How does a nanobody grip a patch that is partly greasy and partly charged? This site, on a secreted Streptomyces protein, mixes aromatic rings and small glycines with acidic side chains, spread over strands and neighboring loops. A binder has to cover the nonpolar surface without stranding the polar groups beside it.

The target sequence: MSLQTRKKNVLRSLGVLAAASALTLGLSGTAQAVPGWWIGWTSDAECGSARGLYGYWKDGTAQGKPFYDTEWDFDVHSYCANTSVSLYTKYKKWTGSKWVDYTRSYHRISAAGSGNNVADVRLYVCKVGVASSCGLIRPE

The starting nanobody: QVQLVESGGALVQPGGSLRLSCAASGFPVSRAFSRWYRQAPGKEREWVAGMFARTRKTSYEDSVKGRFTISRDDARNTVYLQMNSLKPEDTAVYYCNVLRWGEYWGQGTQVTVSS

Structure prediction before any mutation:
Amino acid sequence: MSLQTRKKNVLRSLGVLAAASALTLGLSGTAQAVPGWWIGWTSDAECGSARGLYGYWKDGTAQGKPFYDTEWDFDVHSYCANTSVSLYTKYKKWTGSKWVDYTRSYHRISAAGSGNNVADVRLYVCKVGVASSCGLIRPE
Amino acid sequence: QVQLVESGGALVQPGGSLRLSCAASGFPVSRAFSRWYRQAPGKEREWVAGMFARTRKTSYEDSVKGRFTISRDDARNTVYLQMNSLKPEDTAVYYCNVLRWGEYWGQGTQVTVSS
């Protein structure tokens, strides 16, 4: 049965990109949730933004937890002088034998890319080197 | 202006095959997530298959896995659904859908599987 099919069917859009990872969400017995625009701002709301596409398909289940293939493609902008802005992620990964937790720090990623065997994915836009500046990217 | 035009729907016998096409204009399918949906009479529209834009990784609804294949020809700007081993319960209007900077739908093409 899937997936708590009932409850996850209401998962739409995924502001819960992070929560999508906490919920198995929204996909009525399907492994897909490909909402439209995803958008976020650095914590000051003025120096950085990211807007683009994020998608994920369920690829399997390990130890009762679903894992996903993902793909993203964002426009990332810096609006303040002398400020570099980039995407970052936190996630868990199924290695084939265990879950590894990459949620304890922000991991810099390219503006476009893909992932596999991941769960609990959160995407952020941050000033480079400034963890306090990270803002969560959510469905628009 | 974005347009999606499906074709290839037909009446076929159980066990038969069809290939649906979705010709896109107004944007490149290589930059969009591509999906097929279907809607049987009296039912809600349901997702059937999807494909990522850059990696081309695919996913399928459980009842069609192993029988249906989504694919894409970037030179022709066209998305396909190859449907094999068709069953009466596959009877539906099939819709192409793409997602990039908006969500776009085609008009649908009718597939009927009956003996």
């Amino acid at each position: 049965m899937s997936l708590q099919t009932r409850k996850k069917n209401v998962l739409r859009s995924l502001g819960v990109l992070a929560a999508a990872s906490a919920l198995t969400l929204g996909l009525s017995g399907t492994a897909q949730a490909v909402p439209g625009w995803w958008i976020g701002w650095t914590s000051d709301a003025e120096c950085g933004s990211a807007r683009g596409l994020y998608g994920y398909w369920k690829d399997g289940t390990a130890q009762g937890k679903p894992f996903y293939d993902t793909e993203w493609d964002f426009d990332v902008h810096s609006y303040c002088a002398n400020t570099s802005v980039s995407l970052y992620t936190k996630y868990k990964k199924w290695t084939g034998s265990k879950w590894v937790d990459y949620t304890r720090s922000y991991h810099r990623i390219s503006a476009a890319g893909s992932g596999n065997n991941v769960a609990d994915v959160r995407l952020y836009v941050c000033k480079v080197g400034v963890a306090s500046s990270c803002g969560l990217i959510r469905p628009e | 202006q974005v347009q999606l035009v499906e074709s290839g729907g037909a009446l076929v016998q159980p066990g038969g095959s069809l290939r649906l096409s979705c010709a896109a204009s107004g944007f490149p399918v290589s930059r969009a997530f591509s999906r097929w949906y279907r809607q049987a009479p009296g039912k809600e529209r349901e997702w059937v298959a999807g494909m990522f834009a850059r990696t081309r990784k695919t996913s399928y609804e459980d009842s069609v896995k192993g029988r249906f294949t989504i694919s894409r020809d970037d030179a022709r700007n066209t998305v396909y659904l190859q449907m094999n081993s068709l069953k009466p319960e596959d009877t539906a209007v099939y819709y192409c859908n793409v997602l990039r900077w908006g969500e776009y739908w085609g008009q649908g093409t009718q597939v009927t599987v009956s003996s």

Residues are numbered sequentially along each chain, not by an antibody scheme. Every structure and outcome here is computed, not measured. Each round mutates the template, meaning the best design so far.

At the outset, the binder's CDR2 loop lies against target Glu71, with Phe52 on the surface around target Gly55 and Trp57. CDR1 contributes Phe33, while CDR3 reaches target Trp37 and Asp73.

## Round 1: A53M

Here is the call for A53M: predicted binding is sharply down. In the template, CDR2's Ala53 hydrogen bonds to target Glu71 through its backbone. Methionine has the same backbone, yet no reliable pose emerges for the mutant. Perhaps a long side chain cannot fit where the loop approaches the target so closely.

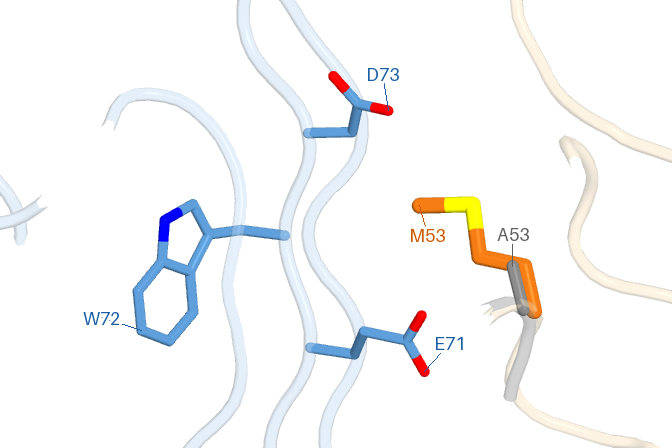
A53M near target Glu71, Trp72 and Asp73, with the old side chain gray, the new one orange and target residues blue. Dashes in these pictures mark polar contacts in a single prediction; the description keeps to bonds found in a majority of the models.

## Round 2: F52W and G102E

The model suggests that F52W with G102E leaves affinity much higher than before. The pose shifts, and the binder's Trp52 keeps phenylalanine's contacts with target Gly55, Trp57 and Glu71 while trading Tyr56, Asp69 and Thr70 for Pro35, Leu53 and Tyr54. Binder Phe33 moves onto target Pro35. In CDR3, Glu102 only grazes target Trp37, as glycine did.

The broader ring is a plausible cause, though this round cannot separate the mutations. Both enter the template.

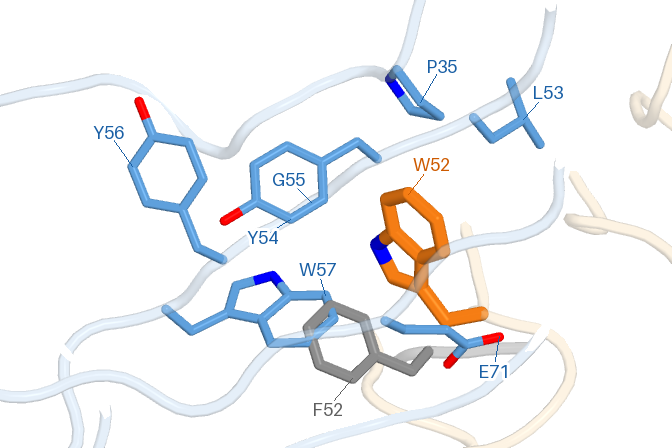
F52W among target Pro35, Leu53, Tyr54, Gly55, Trp57 and Glu71.

## Round 3: W52F and W101R

In the W52F and W101R variant, predicted recognition is far poorer than in the template. Binder Phe52 returns to its original contacts, leaving target Pro35, Leu53 and Tyr54. In CDR3, Trp101 had rested on target Phe74 and Asp75; arginine forms salt bridges with Asp73 and Asp75 but leaves Phe74. The new charge pairs apparently cannot offset the changes in packing, though either mutation could be responsible.

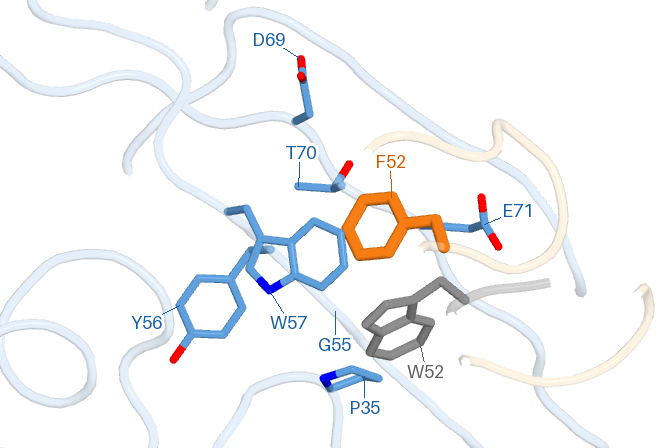
W52F beside target Gly55, Tyr56, Trp57, Asp69, Thr70 and Glu71.

## Round 4: R100Y

For R100Y, the computed call is a steep fall in binding. CDR3's Arg100 lies against target Asp73 and forms a salt bridge with it. Tyrosine keeps only the backbone hydrogen bond to target Trp37, and as the pose shifts, binder Trp52 loses target Leu53 and Tyr54. A neutral ring seems a poor substitute for a flexible, positive partner to that acid.

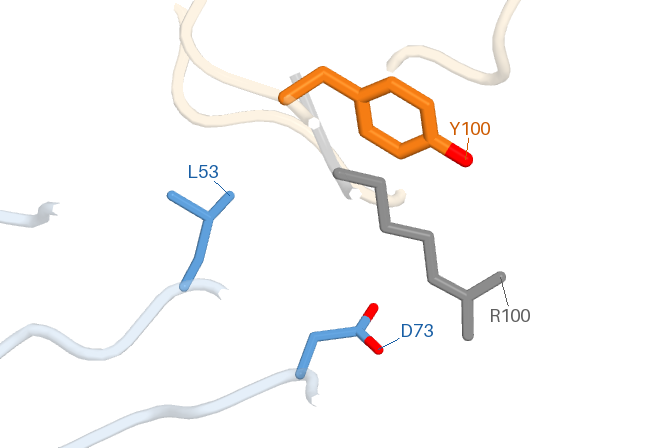
R100Y near target Leu53 and Asp73.

## Round 5: R31E

R31E is modelled to leave affinity lower than before. CDR1's Arg31 also forms a salt bridge with target Asp73, whereas glutamate hardly meets it. Backbone hydrogen bonds from binder Arg100 and Trp101 disappear too. Reversing the charge probably turns attraction into repulsion and unsettles CDR3.

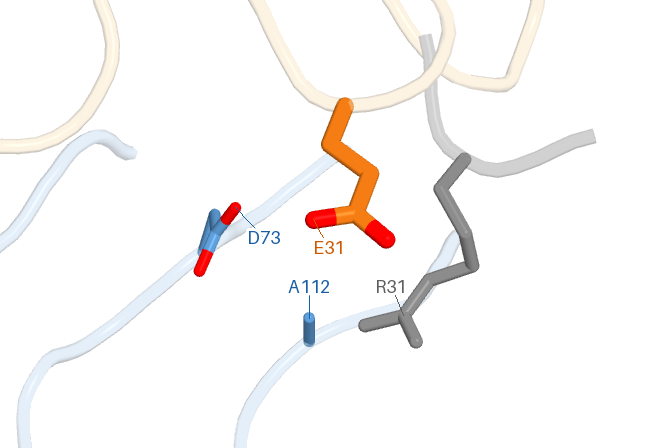
R31E near target Asp73 and Ala112.

## Round 6: F33M

With F33M, recognition is expected to be much poorer than in the template. The binder's Phe33 sits against target Pro35, but methionine finds no lasting contact. Proline rings often pack well on aromatic faces, and a flexible chain may be unable to supply that flat support.

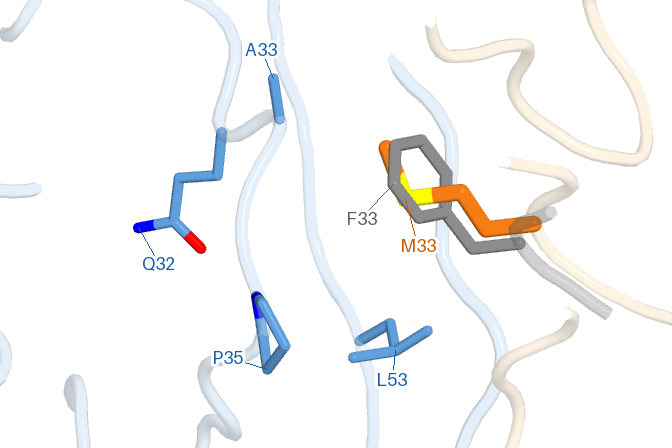
F33M near target Gln32, Ala33, Pro35 and Leu53.

## Round 7: S59I

The call for S59I is that predicted binding goes up. Ser59, at the end of the binder's CDR2, merely brushes target Gln32 and Ala33. Isoleucine packs against both, its branched hydrocarbon presumably filling space that serine leaves open. S59I joins the template.

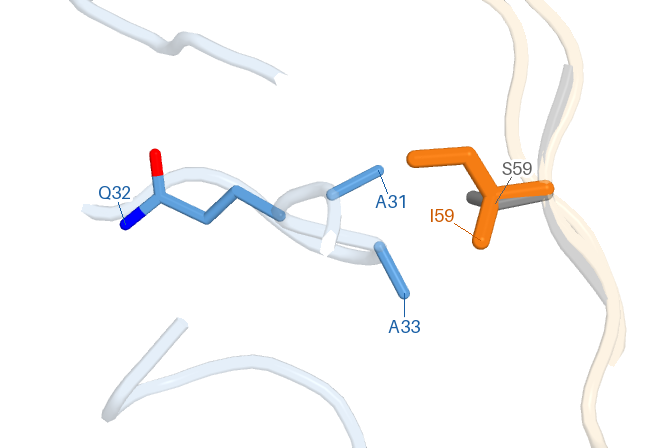
S59I beside target Ala31, Gln32 and Ala33, with the old binder overlaid on the new pose.

## Round 8: W52N

The model puts affinity far lower with W52N. The binder's Trp52 spans target Pro35, the Leu53 to Gly55 stretch, Trp57 and Glu71. With asparagine there is no trustworthy pose to inspect, but a small polar amide is unlikely to cover the same surface.

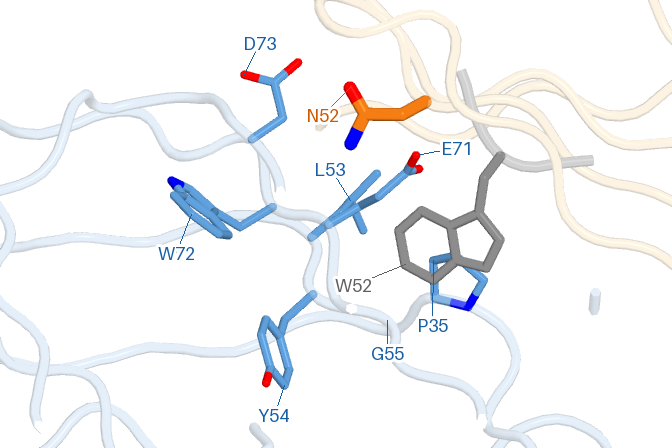
W52N near target Pro35, Leu53, Tyr54, Gly55 and Glu71.

## Round 9: R35G

In the R35G variant, predicted recognition improves over the template. The binder's Arg35, at the end of CDR1, only skims target Val34 and Pro35, and glycine makes no stable contact. The pose shifts, however: binder Arg45, in the framework, meets target Met1, and binder Glu103 forms a salt bridge with target Arg6.

Removing a bulky, charged side chain may let the proteins settle together more comfortably. R35G is carried forward.

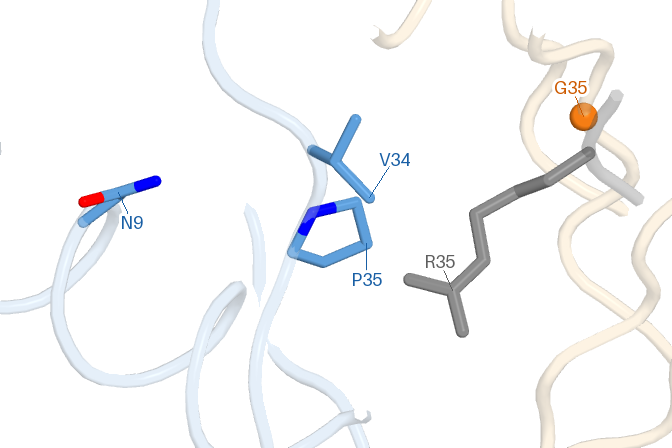
R35G near target Asn9, Val34 and Pro35.

## Round 10: F33W and K57H

For F33W with K57H, predicted binding is essentially flat. Binder Trp33 keeps target Pro35 and adds Val34. In CDR2, His57 rests on target Trp57 as lysine did, adding hydrogen bonds to it and to Gln32, while binder Trp101 loses its bond to the target's Asp73 backbone. The mutations could each be neutral or could cancel out, and neither is kept.

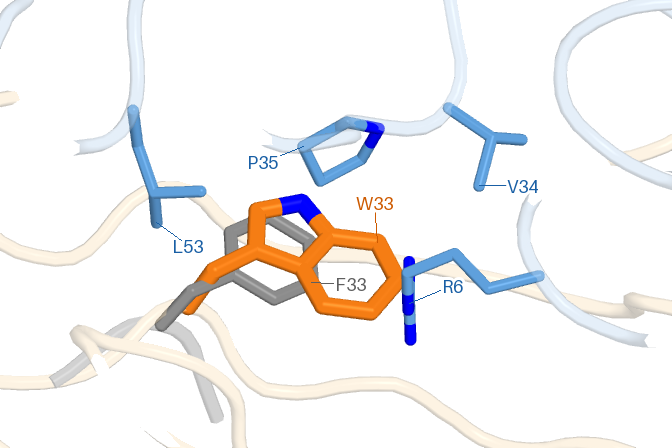
F33W near target Arg6, Val34, Pro35 and Leu53.

## Round 11: W52F

The model suggests that W52F alone leaves affinity lower than before. The binder's phenylalanine still reaches target Pro35, Gly55, Trp57 and Glu71 but misses Leu53 and Tyr54, and CDR3 loses some packing. With the mutation isolated, tryptophan has a clear predicted advantage, probably because its second ring extends farther along the strand.

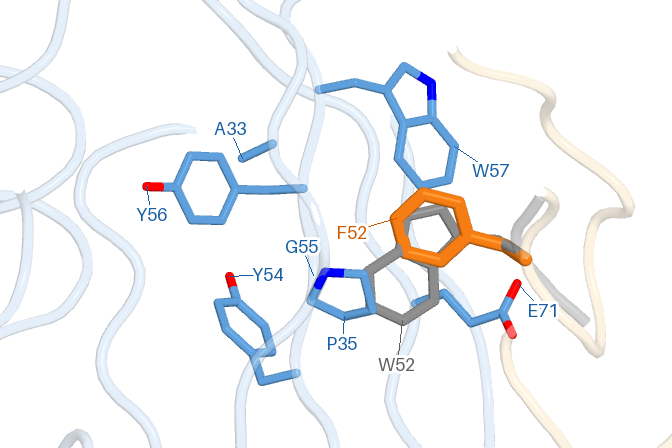
W52F among target Pro35, Tyr54, Gly55, Trp57 and Glu71.

## Round 12: F33L

With F33L, computed recognition is poorer than in the template. Binder Leu33 still touches target Pro35, but the pose shifts, binder Leu99 leaves that proline, and the contacts with target Met1 and Arg6 made in round 9 vanish. Taken with methionine's result, this suggests that shape matters here as well as hydrophobicity.

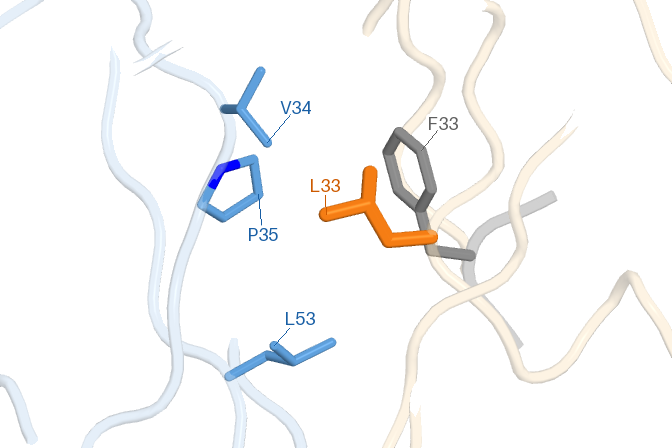
F33L near target Val34, Pro35 and Leu53.

## Round 13: K57P

Here is the prediction for K57P: binding is down by a wide margin. Proline at binder position 57 contacts target Trp57, just as lysine does. But the pose moves, pulling binder Trp52 off target Leu53 and binder Trp47 off target Val34. Proline restricts the backbone and lacks an amide hydrogen, so it may distort CDR2.

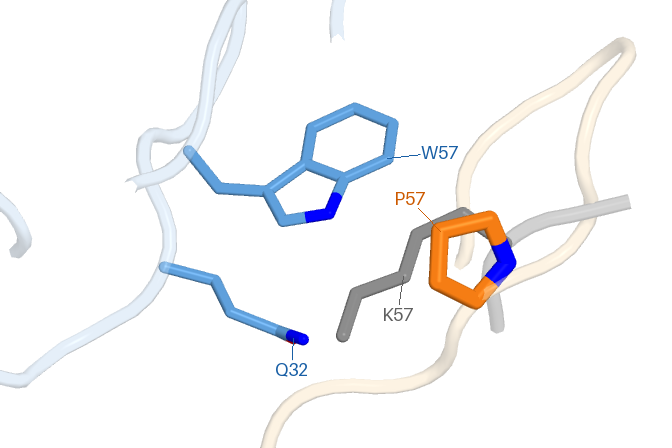
K57P near target Gln32 and Trp57.

## Round 14: F33H and T55N

Together, F33H and T55N leave modelled affinity far lower than before. Binder His33 stays on target Pro35, though with a smaller, more polar ring. In CDR2, Asn55 keeps target Trp57 and the backbone bond to Glu71, but loses threonine's side-chain hydrogen bond and packing with that glutamate. A looser hold on Glu71 is a reasonable suspect, although histidine may contribute.

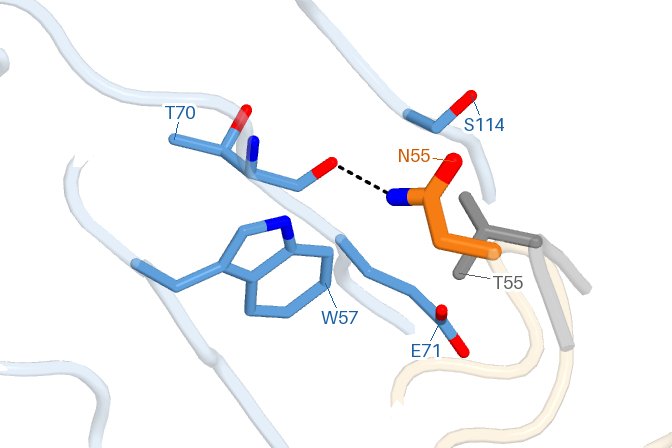
T55N near target Trp57, Thr70, Glu71 and Ser114.

## Round 15: R100W and E103D

In the R100W and E103D variant, predicted recognition falls far below the template's. Binder Trp100 gives up the salt bridge with target Asp73 and scarcely reaches Trp37 and Leu53. Binder Asp103, one carbon shorter than glutamate, loses both target Arg6 and Trp37. The blame cannot be divided, but the result echoes the cost of an aromatic at position 100 in round 4.

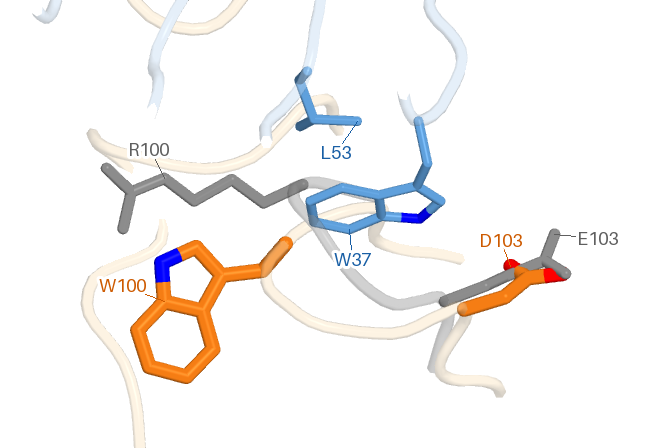
R100W and E103D near target Trp37 and Leu53, with the old binder overlaid on the new pose.

## Round 16: W52V and I59N

The call for W52V with I59N is a large drop in predicted binding, with no dependable pose. Valine is much smaller than the binder tryptophan that covers the target strand around Gly55, and asparagine puts a polar group where isoleucine meets target Gln32 and Ala33. Both changes plausibly remove useful packing, in unknown proportions.

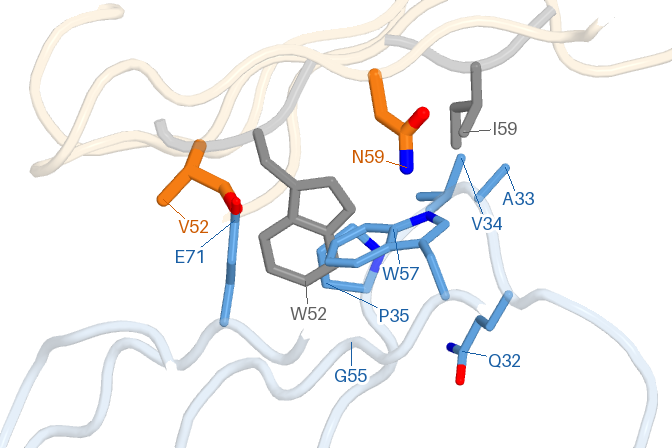
W52V and I59N near target Gln32, Ala33, Pro35, Gly55, Trp57 and Glu71.

## Round 17: K57M and W101I

The model suggests that K57M with W101I lowers affinity. Binder Met57 preserves the contact with target Trp57. Binder Ile101 retains target Asp75 and its backbone bond to Arg51, and gains one to Trp37, but loses Phe74 and the hydrogen bond to the Asp73 backbone. Isoleucine has neither an aromatic face nor a side-chain donor, which may explain the decline, though methionine is not cleared.

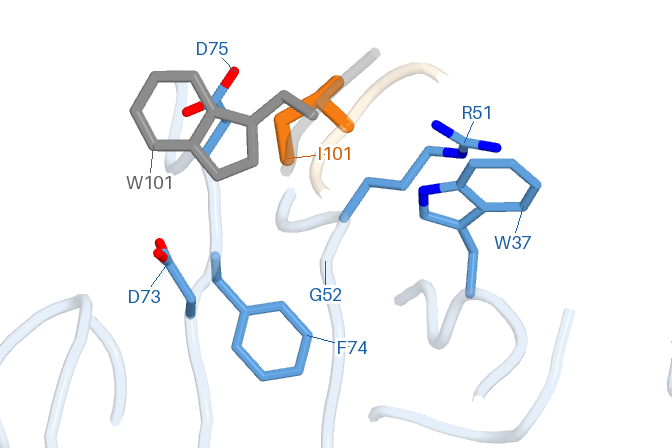
W101I near target Trp37, Arg51, Asp73, Phe74 and Asp75.

## Round 18: R54S

With R54S, expected recognition is far poorer than in the template. CDR2's Arg54 stretches across target Glu71, Ala112 and Gly113. Serine holds on to Glu71 but falls short of the other two, and binder Trp101 loses its bond to the Asp73 backbone. Arginine forms no salt bridge here, so its length may matter as much as its charge.

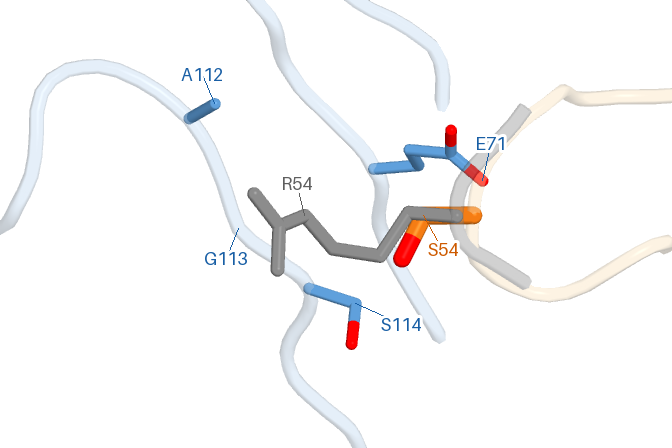
R54S near target Glu71, Ala112, Gly113 and Ser114.

## What the target wants

The best design is the round 9 template, carrying R35G, F52W, S59I and G102E. It is predicted to bind far better than the start, with a confidently modelled interface.

Its sequence: QVQLVESGGALVQPGGSLRLSCAASGFPVSRAFSGWYRQAPGKEREWVAGMWARTRKTIYEDSVKGRFTISRDDARNTVYLQMNSLKPEDTAVYYCNVLRWEEYWGQGTQVTVSS

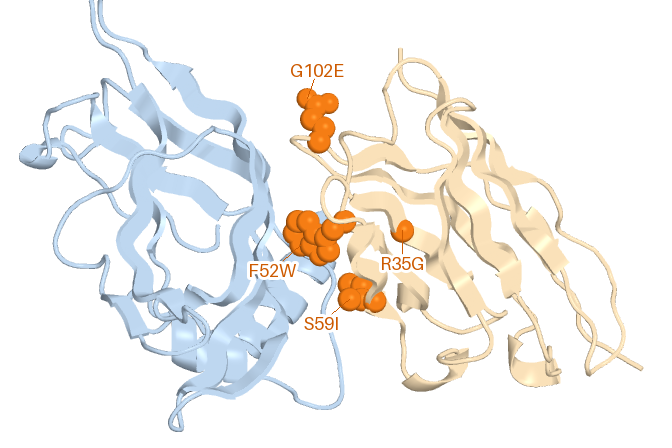
The final complex, with the target pale blue, the binder pale orange and side chains that differ from the start as orange spheres.

The predictions favor tryptophan at binder position 52, spread across target Pro35 and the strand around Gly55. They also favor phenylalanine at 33 against Pro35, isoleucine at 59 against Gln32 and Ala33, and glycine over arginine at 35. Around target Glu71, the preferred CDR2 has a small Ala53 and a long Arg54, while target Asp73 suits positive partners at binder positions 31 and 100.

The case for binder Thr55, Trp101 and Glu103 is less certain because they change only alongside other residues, and Glu102 has no demonstrated benefit of its own. The predictions argue against shrinking position 52 or 54, enlarging 53, removing the ring at 33, putting proline at 57, or facing target Asp73 with an acid at 31 or an aromatic at 100.